Interviewer: The target is a Helicobacter YafQ family toxin, from a type II toxin-antitoxin system.

Its sequence: MRELEYKKSFFKDAQVLAKNGFDLTILNPLLDKLRSGEALESKYKDHQLQGKLKDYREFHLKGDILVLYKITDTMLTLCAIDNHNNLFKRFSK

The starting antibody Fv, with heavy (HC) and light (LC) chains each numbered sequentially: VH: EVQLQQSGAELVRAGSSVKMSCKASGYNVTYYPMNWVKQRPGQGLEWIGYIDFRDGKTKYNEKFKGKTTLTVDKSSSTAYMQLRSLTSEDSAVYFCARLYNFYKFNRLDYWGQGTTLTVSS VL: DISMTQGTSSLSARLGDRVTISCRASQDIDDLLNWYQQKPDGTVSLLIYYTDTLKSGVPSRFSGSGSGTDYSLTISTLEQEDIATYFCQQYLSDVPTFGGGTKLEIK

Predicted structure:
């Protein structure tokens, strides 16, 4: 299984969502699959990003909330969790 | 609404075993491991362990390994704790409590009402 | 195991007082500190997690603070319903541990 790393940016995003009542525990089964090498179900639309962000992947968690992550053979790194508009603004430079 | 309903008080003889239950309702049990906590009279709280409804995986406080067996019935959303080889040290109130499990936000966010166990000699 | 010490086991205060309950960890716990309330009837509920985040529905008169090894729970204006025992709890290690509790009484 891959090791799991949480970036500070993800932690700050998660704090905001939690204070607003978002249940982050729904993420755990998906993280388990990614750590074990299983594909996520198609409804999560997990895909690699393009261009400057090609080292990142994202999936749709619930509603308009996306998870931005990196993955290698040994590591799963959670980079951000936010709505589509905010992620676009933060990472499209 | 989240509710954890525990089984009634138990009076049992030393040397025997007891099994108590915690029925969960109002949420998806597969996202929240069930924890158990011991409170002896006039003493603080002591974590016993948890069990995951999804796969039955357990983690025990080493102090309670060998004394305690945690199980679940996913179809009834019920967690069980068995205590064996009972002594007077096992007389306590036992709580089940739901773990919100995520990174740095772990907490026991909902608790059952407690089950009082009295062990007689 | 990480030990948690609440130096005051019993505390008396008057209605309307500002009350502070202290908790000390045997090592730095990286703000991974929760507070629980146990009412006289034995019911236990979560008040605060991650040092200072109030659980939904907890009155705003409750607040948490601290860092490293030293943490506090504050009730800004004590009310009758706040008669209870208060426990701190660390969750840095995979064996969570609780403080011994502070019993709060109205004088």
């Amino acid at each position: 299984m891959r090791e799991l790393e949480y970036k500070k940016s993800f932690f700050k995003d998660a704090q905001v969502l939690a204070k607003n009542g978002f249940d982050l525990t729904i993420l755990n089964p998906l993280l388990d699959k990614l750590r074990s090498g299983e594909a996520l179900e198609s409804k999560y639309k997990d895909h690699q990003l393009q261009g400057k962000l090609k080292d990142y992947r994202e999936f749709h968690l619930k509603g308009d909330i996306l998870v931005l992550y990196k993955i290698t053979d040994t590591m799963l790194t959670l980079c951000a969790i936010d709505n589509h508009n905010n992620l676009f603004k933060r990472f499209s430079k | 609404e989240v509710q954890l309903q525990q089984s009634g008080a138990e009076l049992v003889r030393a040397g025997s075993s007891v099994k108590m239950s915690c029925k969960a309702s109002g949420y998806n049990v597969t996202y929240y491991p069930m924890n158990w906590v011991k409170q002896r009279p006039g003493q603080g709280l002591e974590w016993i362990g948890y069990i995951d409804f999804r796969d039955g995986k357990t983690k025990y406080n080493e102090k309670f390994k060998g004394k305690t067996t945690l199980t679940v019935d996913k179809s009834s959303s019920t967690a069980y704790m068995q205590l064996r080889s009972l002594t007077s040290e096992d007389s306590a109130v036992y709580f089940c409590a739901r773990l919100y499990n995520f990174y740095k936000f772990n907490r026991l966010d909902y608790w059952g009402q407690g089950t009082t166990l009295t062990v007689s000699s | 195991d990480i030990s948690m010490t609440q130096g005051t086991s019993s505390l008396s205060a008057r209605l309307g007082d500002r009350v502070t309950i202290s908790c000390r960890a045997s090592q730095d716990i990286d703000d991974l500190l929760n507070w629980y309330q146990q009412k006289p009837d034995g019911t236990v509920s979560l008040l605060i997690y991650y040092t200072d985040t109030l659980k939904s529905g907890v009155p705003s008169r409750f607040s948490g603070s601290g860092s490293g090894t030293d943490y506090s729970l504050t009730i800004s204006t004590l009310e009758q319903e706040d008669i209870a025992t208060y426990f701190c709890q660390q969750y840095l290690s995979d064996v969570p541990t609780f403080g011994g509790g502070t019993k709060l009484e109205i004088k």

Designer: All structures and binding effects here are inferred by computation, not observed.

Interviewer: Round one edits HC Y to Q at position 31 and Y to I at position 103. What happens?

Designer: Y31, in CDR-H1, rests on target T25, I26 and P29, and Y103, in CDR-H3, on target Y6 and F11. The pair is computed to be unfavorable. Q31 only grazes T25 and I26, and I103 loses F11, although HC Y32 gains a hydrogen bond to T25. The smaller side chains probably cover less nonpolar surface. The starting design remains the reference.

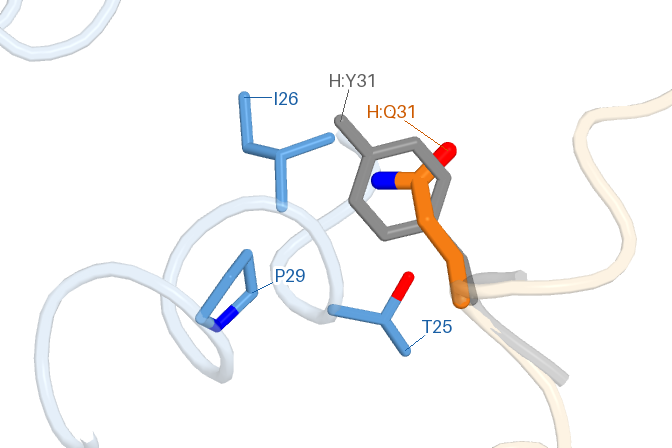
HC Y to Q at position 31 beside target T25, I26 and P29, with the old side chain gray, the new one orange and the target blue. Here and below, any dashes link polar atoms that lie close in one sampled model; the text follows the consensus of the predictions, so the two can differ.

Interviewer: What about HC F to I at position 102 with Y to W at position 103?

Designer: F102 lies against target F10, L24 and L27, while Y103 meets Y6 and F11. This variant is a much poorer predicted binder, with no reliable placement on the target. Both replacements are hydrophobic, so shape may matter as well as greasiness.

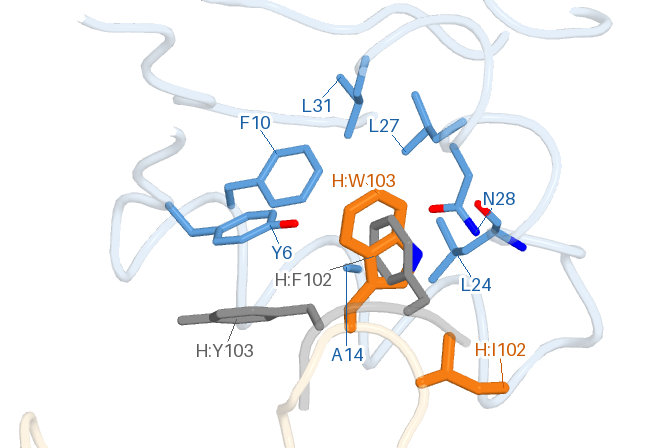
HC F to I at position 102 and Y to W at position 103, near target Y6, F10, L24 and L27.

Interviewer: Next come HC R to V at position 54 and K to L at position 104.

Designer: R54, in CDR-H2, just brushes target P29, and K104 leans on target F11. The variant underperforms badly in silico, and its binding mode is uncertain. Two positive charges disappear, which could matter, but those modest contacts don't explain so large a drop.

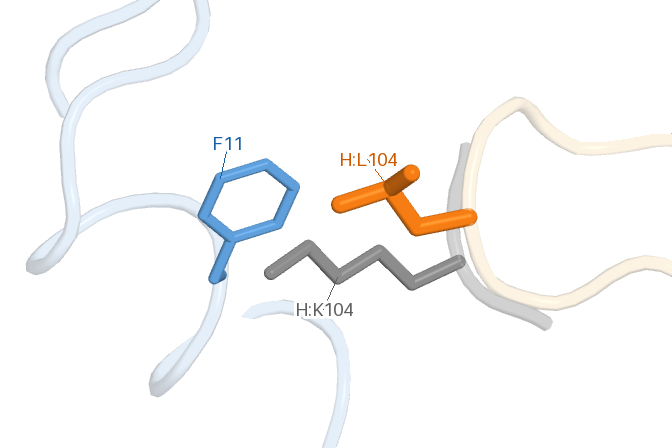
HC K to L at position 104 beside target F11.

Interviewer: And HC Y to D at position 32, plus Y to S at position 100?

Designer: Both tyrosines touch target T25. Y32 hydrogen-bonds to target D23, and Y100 to the backbone of target L24. The edits are predicted to be deleterious. HC D32 makes no lasting contact, S100 hardly reaches T25, and HC Y31 slips off T25 and I26. Elsewhere, HC F102 picks up target L31 and LC T53 picks up A18. The short replacements probably cannot span the gap, and aspartate may also repel D23.

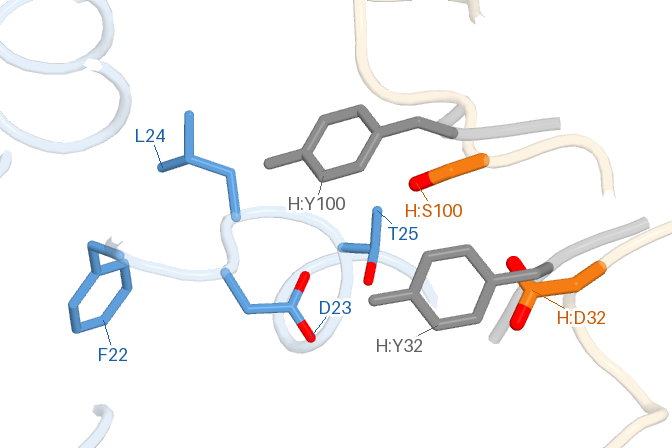
HC Y to D at position 32 and Y to S at position 100, near target F22, D23, L24 and T25.

Interviewer: Round five pairs HC F to Y at position 102 with LC Y to F at position 50.

Designer: F102 sits among target F10, L24 and L27, and Y50, in CDR-L2, touches target F11. The result is computed to be strongly unfavorable, without a trustworthy pose. Burying a hydroxyl in that nonpolar patch could be costly, though removing the LC hydroxyl may contribute.

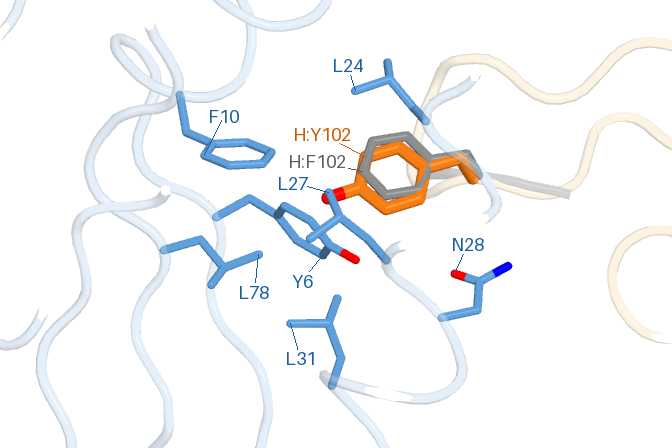
HC F to Y at position 102 among target residues including F10, L24 and L27.

Interviewer: How about HC F to L at position 105 and LC D to T at position 52?

Designer: F105 contacts target F11, A14, Q15 and L24, whereas D52 has no stable contact. This design outperforms the reference in silico and replaces it, so both edits carry forward. L105 keeps only F11, T52 stays off the target, and LC T53 loses target K19. However, HC Y100 gains a hydrogen bond to the backbone of target F22. A smaller residue at 105 may let the loop settle better, but the LC edit's share is unknown.

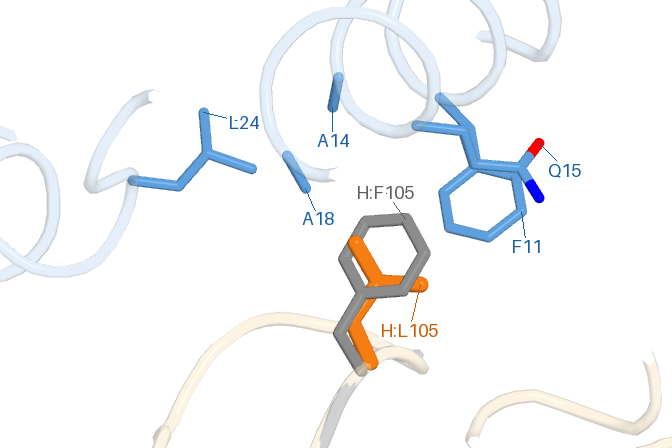
HC F to L at position 105 near target F11, A14, Q15, A18 and L24.

Interviewer: From there, what about HC Y to L at position 31 and Y to N at position 103?

Designer: Y31 covers target T25, I26 and P29, and Y103 covers Y6 and F11. The edits are predicted to be highly deleterious. L31 retains all three neighbors, while N103 keeps only Y6. That suggests the aromatic contact with F11 matters, although leucine may also fit less well.

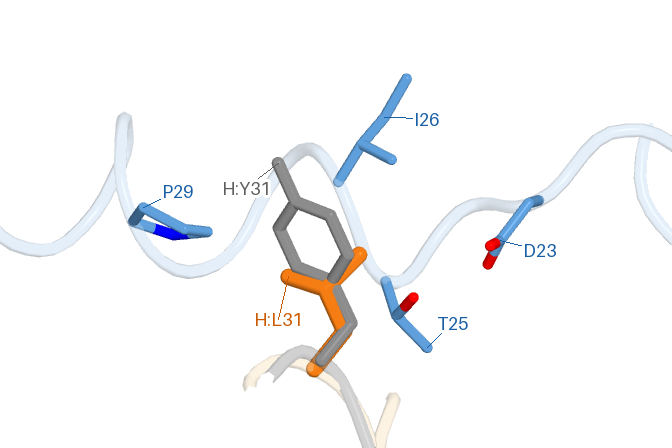
HC Y to L at position 31 near target D23, T25, I26 and P29.

Interviewer: Round eight takes HC Y to D at position 32 and L to Y at position 105.

Designer: Y32 bonds to target D23 and touches T25, and L105 rests on target F11. This is a far poorer predicted binder, with no dependable pose. Aspartate again puts a negative charge near D23, and tyrosine may crowd the target helix facing position 105.

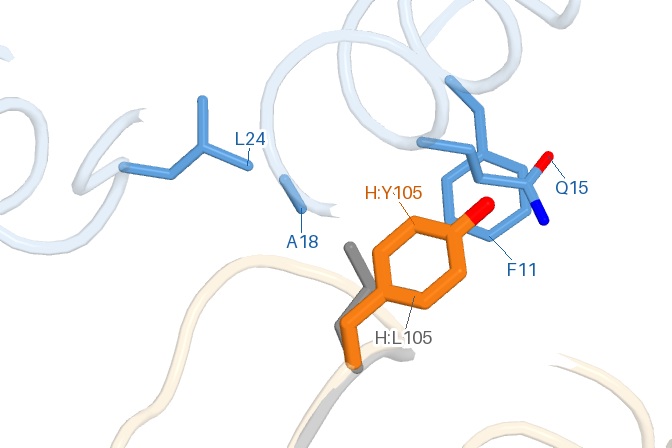
HC L to Y at position 105, overlaid on the earlier design's pose, near target F11, Q15, A18 and L24.

Interviewer: What of LC Y to H at position 49 and Y to R at position 50?

Designer: Y49, a framework residue, skims target A18 and K19. Y50 now lies on both F11 and Q15 of the target. The variant underperforms severely in silico and cannot be placed with confidence. Arginine may be a poor substitute for a ring against F11, and adds positive charge near K19.

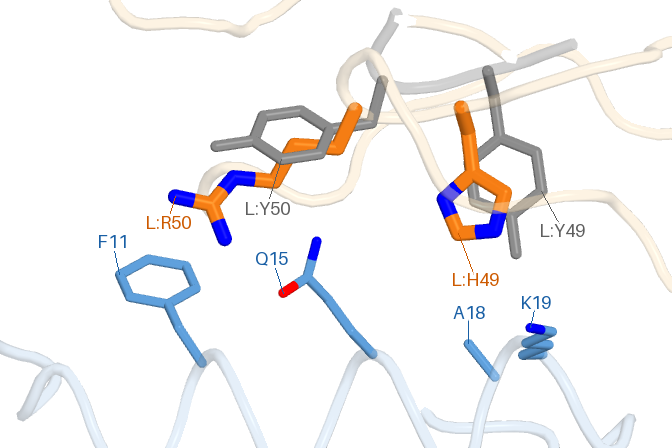
LC Y to H at position 49 and Y to R at position 50, near target F11, Q15, A18 and K19.

Interviewer: Then HC Y to F at position 100, with LC Y to Q at position 50?

Designer: Y100 bonds to the backbone of target F22 and L24 and touches T25, while Y50 meets F11 and Q15. The combination is computed to be very unfavorable. F100 keeps T25 but, lacking a hydroxyl, loses both bonds. Q50 hydrogen-bonds to Q15 but leaves F11. One new bond apparently cannot repay those losses.

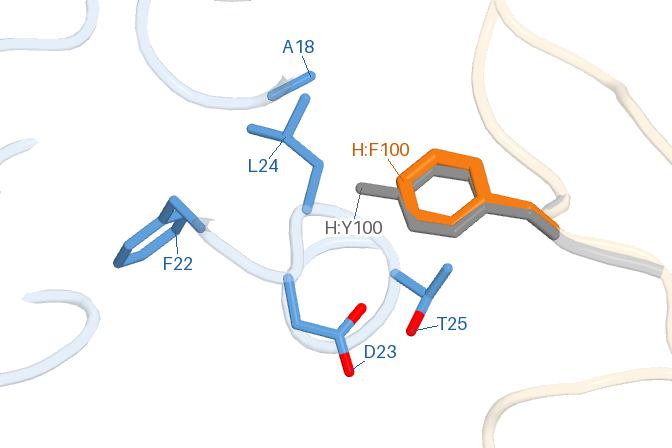
HC Y to F at position 100 near target F22, D23, L24 and T25.

Interviewer: Round eleven edits HC Y to F at position 31 and Y to V at position 32.

Designer: Y31 spans target T25, I26 and P29, and Y32 touches T25 and bonds to D23. The pair is predicted to be markedly deleterious. F31 loses T25, V32 loses the D23 bond, and HC Y100 loses its F22 bond, though HC N101 adds one to target N28. The polar network around D23 seems hard to replace.

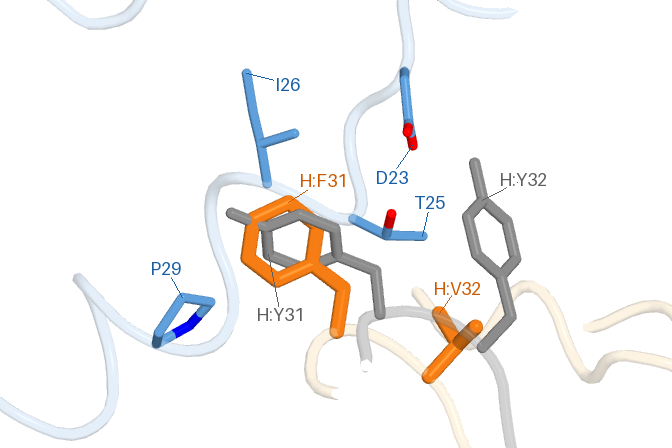
HC Y to F at position 31 and Y to V at position 32, near target D23, T25, I26 and P29.

Interviewer: Suppose HC Y to V at position 32 comes with Y to R at position 103?

Designer: Y32 engages target D23 and T25, and Y103 engages Y6 and F11. That makes a much poorer predicted binder, with no convincing pose. Valine cannot bond to D23, and a charged, flexible arginine may suit the aromatic patch badly.

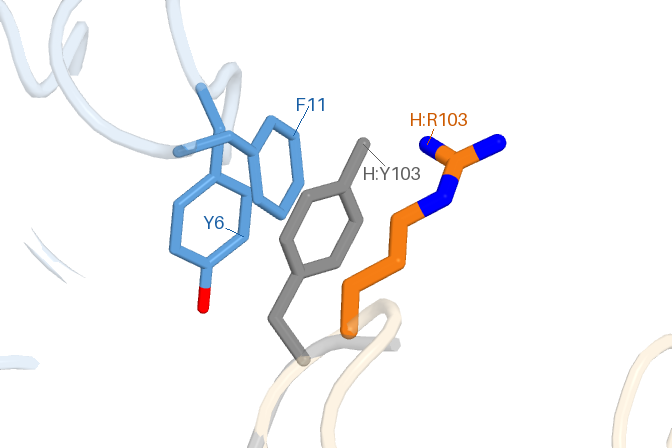
HC Y to R at position 103 beside target Y6 and F11.

Interviewer: And HC F to V at position 102, with LC Y to S at position 50?

Designer: In the reference, F102 nestles against target F10, A14, L24 and L27, and Y50 against F11 and Q15. The variant underperforms by a wide margin in silico, its placement unresolved. Shrinking both rings probably leaves nonpolar target surface uncovered.

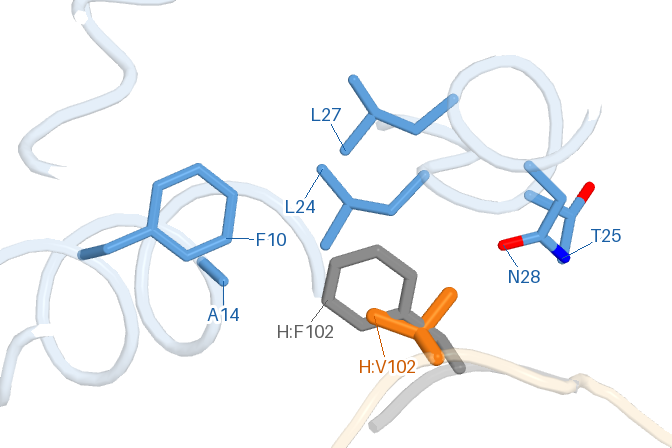
HC F to V at position 102 near target F10, A14, L24 and L27.

Interviewer: Round fourteen has HC N to L at position 101 and LC P to W at position 96.

Designer: N101 hydrogen-bonds through its backbone to target N28, and P96, in CDR-L3, has no steady contact. The edits are predicted to be beneficial, and this design becomes the reference. L101 preserves the bond, which needs no particular side chain, and W96 stays off the target. These contacts don't explain the gain. Better packing within the antibody is possible, from either edit.

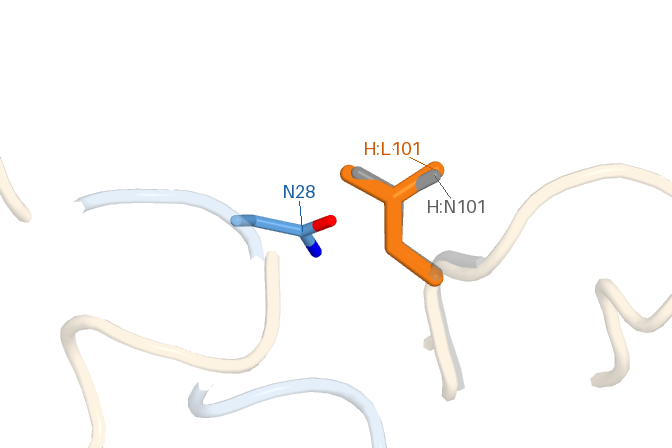
HC N to L at position 101 beside target N28.

Interviewer: What about HC Y to F at position 100 and Y to F at position 103?

Designer: Y100 bonds to the backbone of target F22 and L24 and rests on L24 and T25. Y103 meets target Y6 and F11. Removing both hydroxyls is computed to be strongly unfavorable. F100 retains only T25, F103 trades F11 for target L4, L31 and L78 while keeping Y6, and LC Y50 loses Q15. The missing backbone bonds probably hurt, and the shifted ring may too.

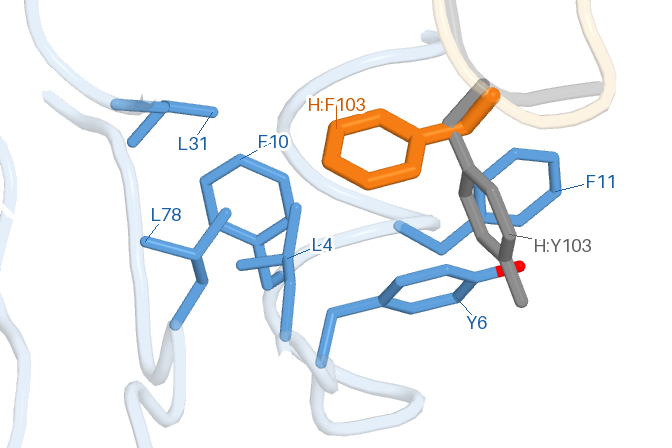
HC Y to F at position 103 near target L4, Y6, F11, L31 and L78.

Interviewer: Now HC F to Q at position 102, alongside Y to F at position 103?

Designer: F102 contacts target F10, A14, L24 and L27, and Y103 contacts Y6 and F11. This is a far poorer predicted binder, and no credible pose emerges. A polar amide likely fits that hydrophobic patch poorly, though the edit at 103 may share the blame.

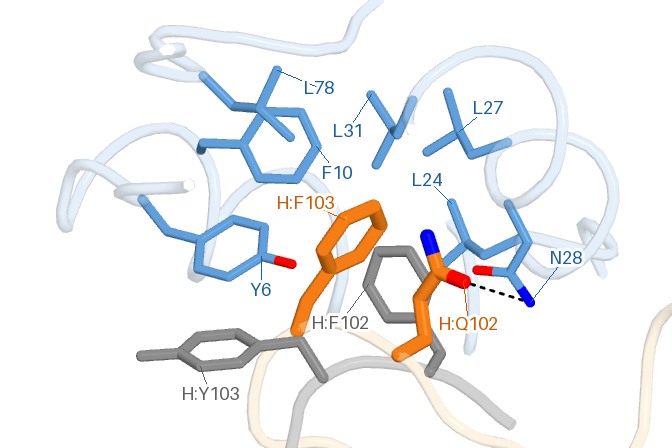
HC F to Q at position 102 and Y to F at position 103, near target Y6, F10, L24 and L27.

Interviewer: Round seventeen edits HC D to N at position 55 and LC D to E at position 30.

Designer: Neither aspartate, in CDR-H2 and CDR-L1 respectively, holds a contact with the target. The pair is predicted to be neutral, so the reference stands. The replacements make no stable contact either, as might be expected of conservative edits outside the interface.

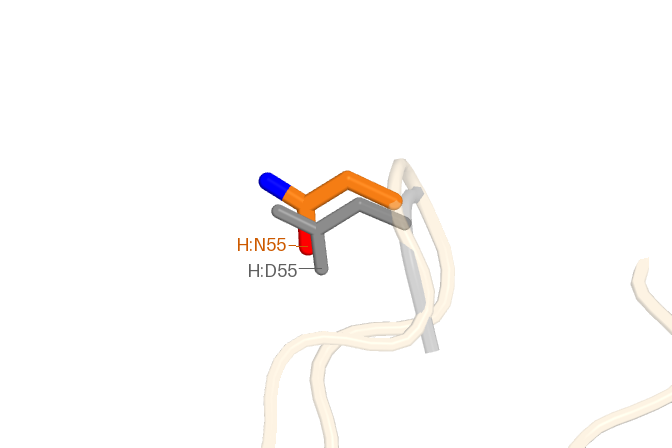
HC D to N at position 55, with no target residue near enough to draw.

Interviewer: Which design comes out best overall?

Designer: The one from round fourteen, carrying HC L101 and L105 with LC T52 and W96. It is a far better predicted binder than the start, and its interface is modelled with confidence.

Its sequence: VH: EVQLQQSGAELVRAGSSVKMSCKASGYNVTYYPMNWVKQRPGQGLEWIGYIDFRDGKTKYNEKFKGKTTLTVDKSSSTAYMQLRSLTSEDSAVYFCARLYLFYKLNRLDYWGQGTTLTVSS VL: DISMTQGTSSLSARLGDRVTISCRASQDIDDLLNWYQQKPDGTVSLLIYYTTTLKSGVPSRFSGSGSGTDYSLTISTLEQEDIATYFCQQYLSDVWTFGGGTKLEIK

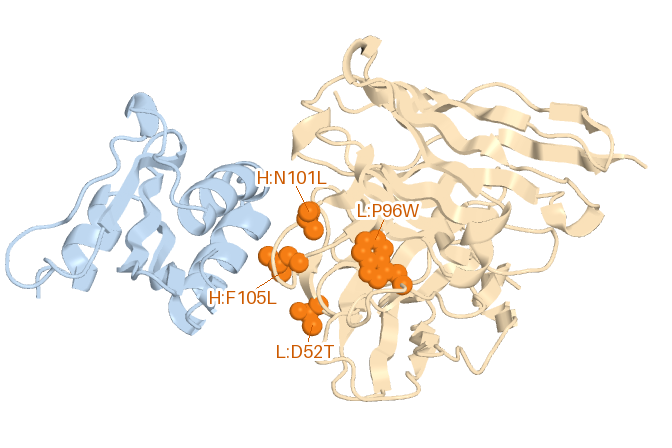
The whole final complex, with the target pale blue, the binder pale orange and side chains that differ from the start as orange spheres.

Interviewer: So what does this target want from a binder?

Designer: Edits come in pairs, so individual roles are inferences, but the predictions favor aromatic rings on the target's nonpolar surface. HC F102 covers F10, A14, L24 and L27, HC Y103 covers Y6 and F11, and LC Y50 covers F11 and Q15. HC Y31 lies along T25, I26 and P29.

They also favor precise polar anchors: HC Y32 to target D23, HC Y100 to the backbone of F22 and L24, and the backbone of HC 101 to N28. In the best design, HC R54 forms a salt bridge with target D32, and HC K104 rests on F11. Leucine suits HC 101 and 105, at least with the accompanying LC edits.

The predictions argue against shrinking those rings, stripping the anchoring hydroxyls, putting a polar group at HC 102 or bringing an acid near D23. Even swapping one aromatic for another appears risky at these positions.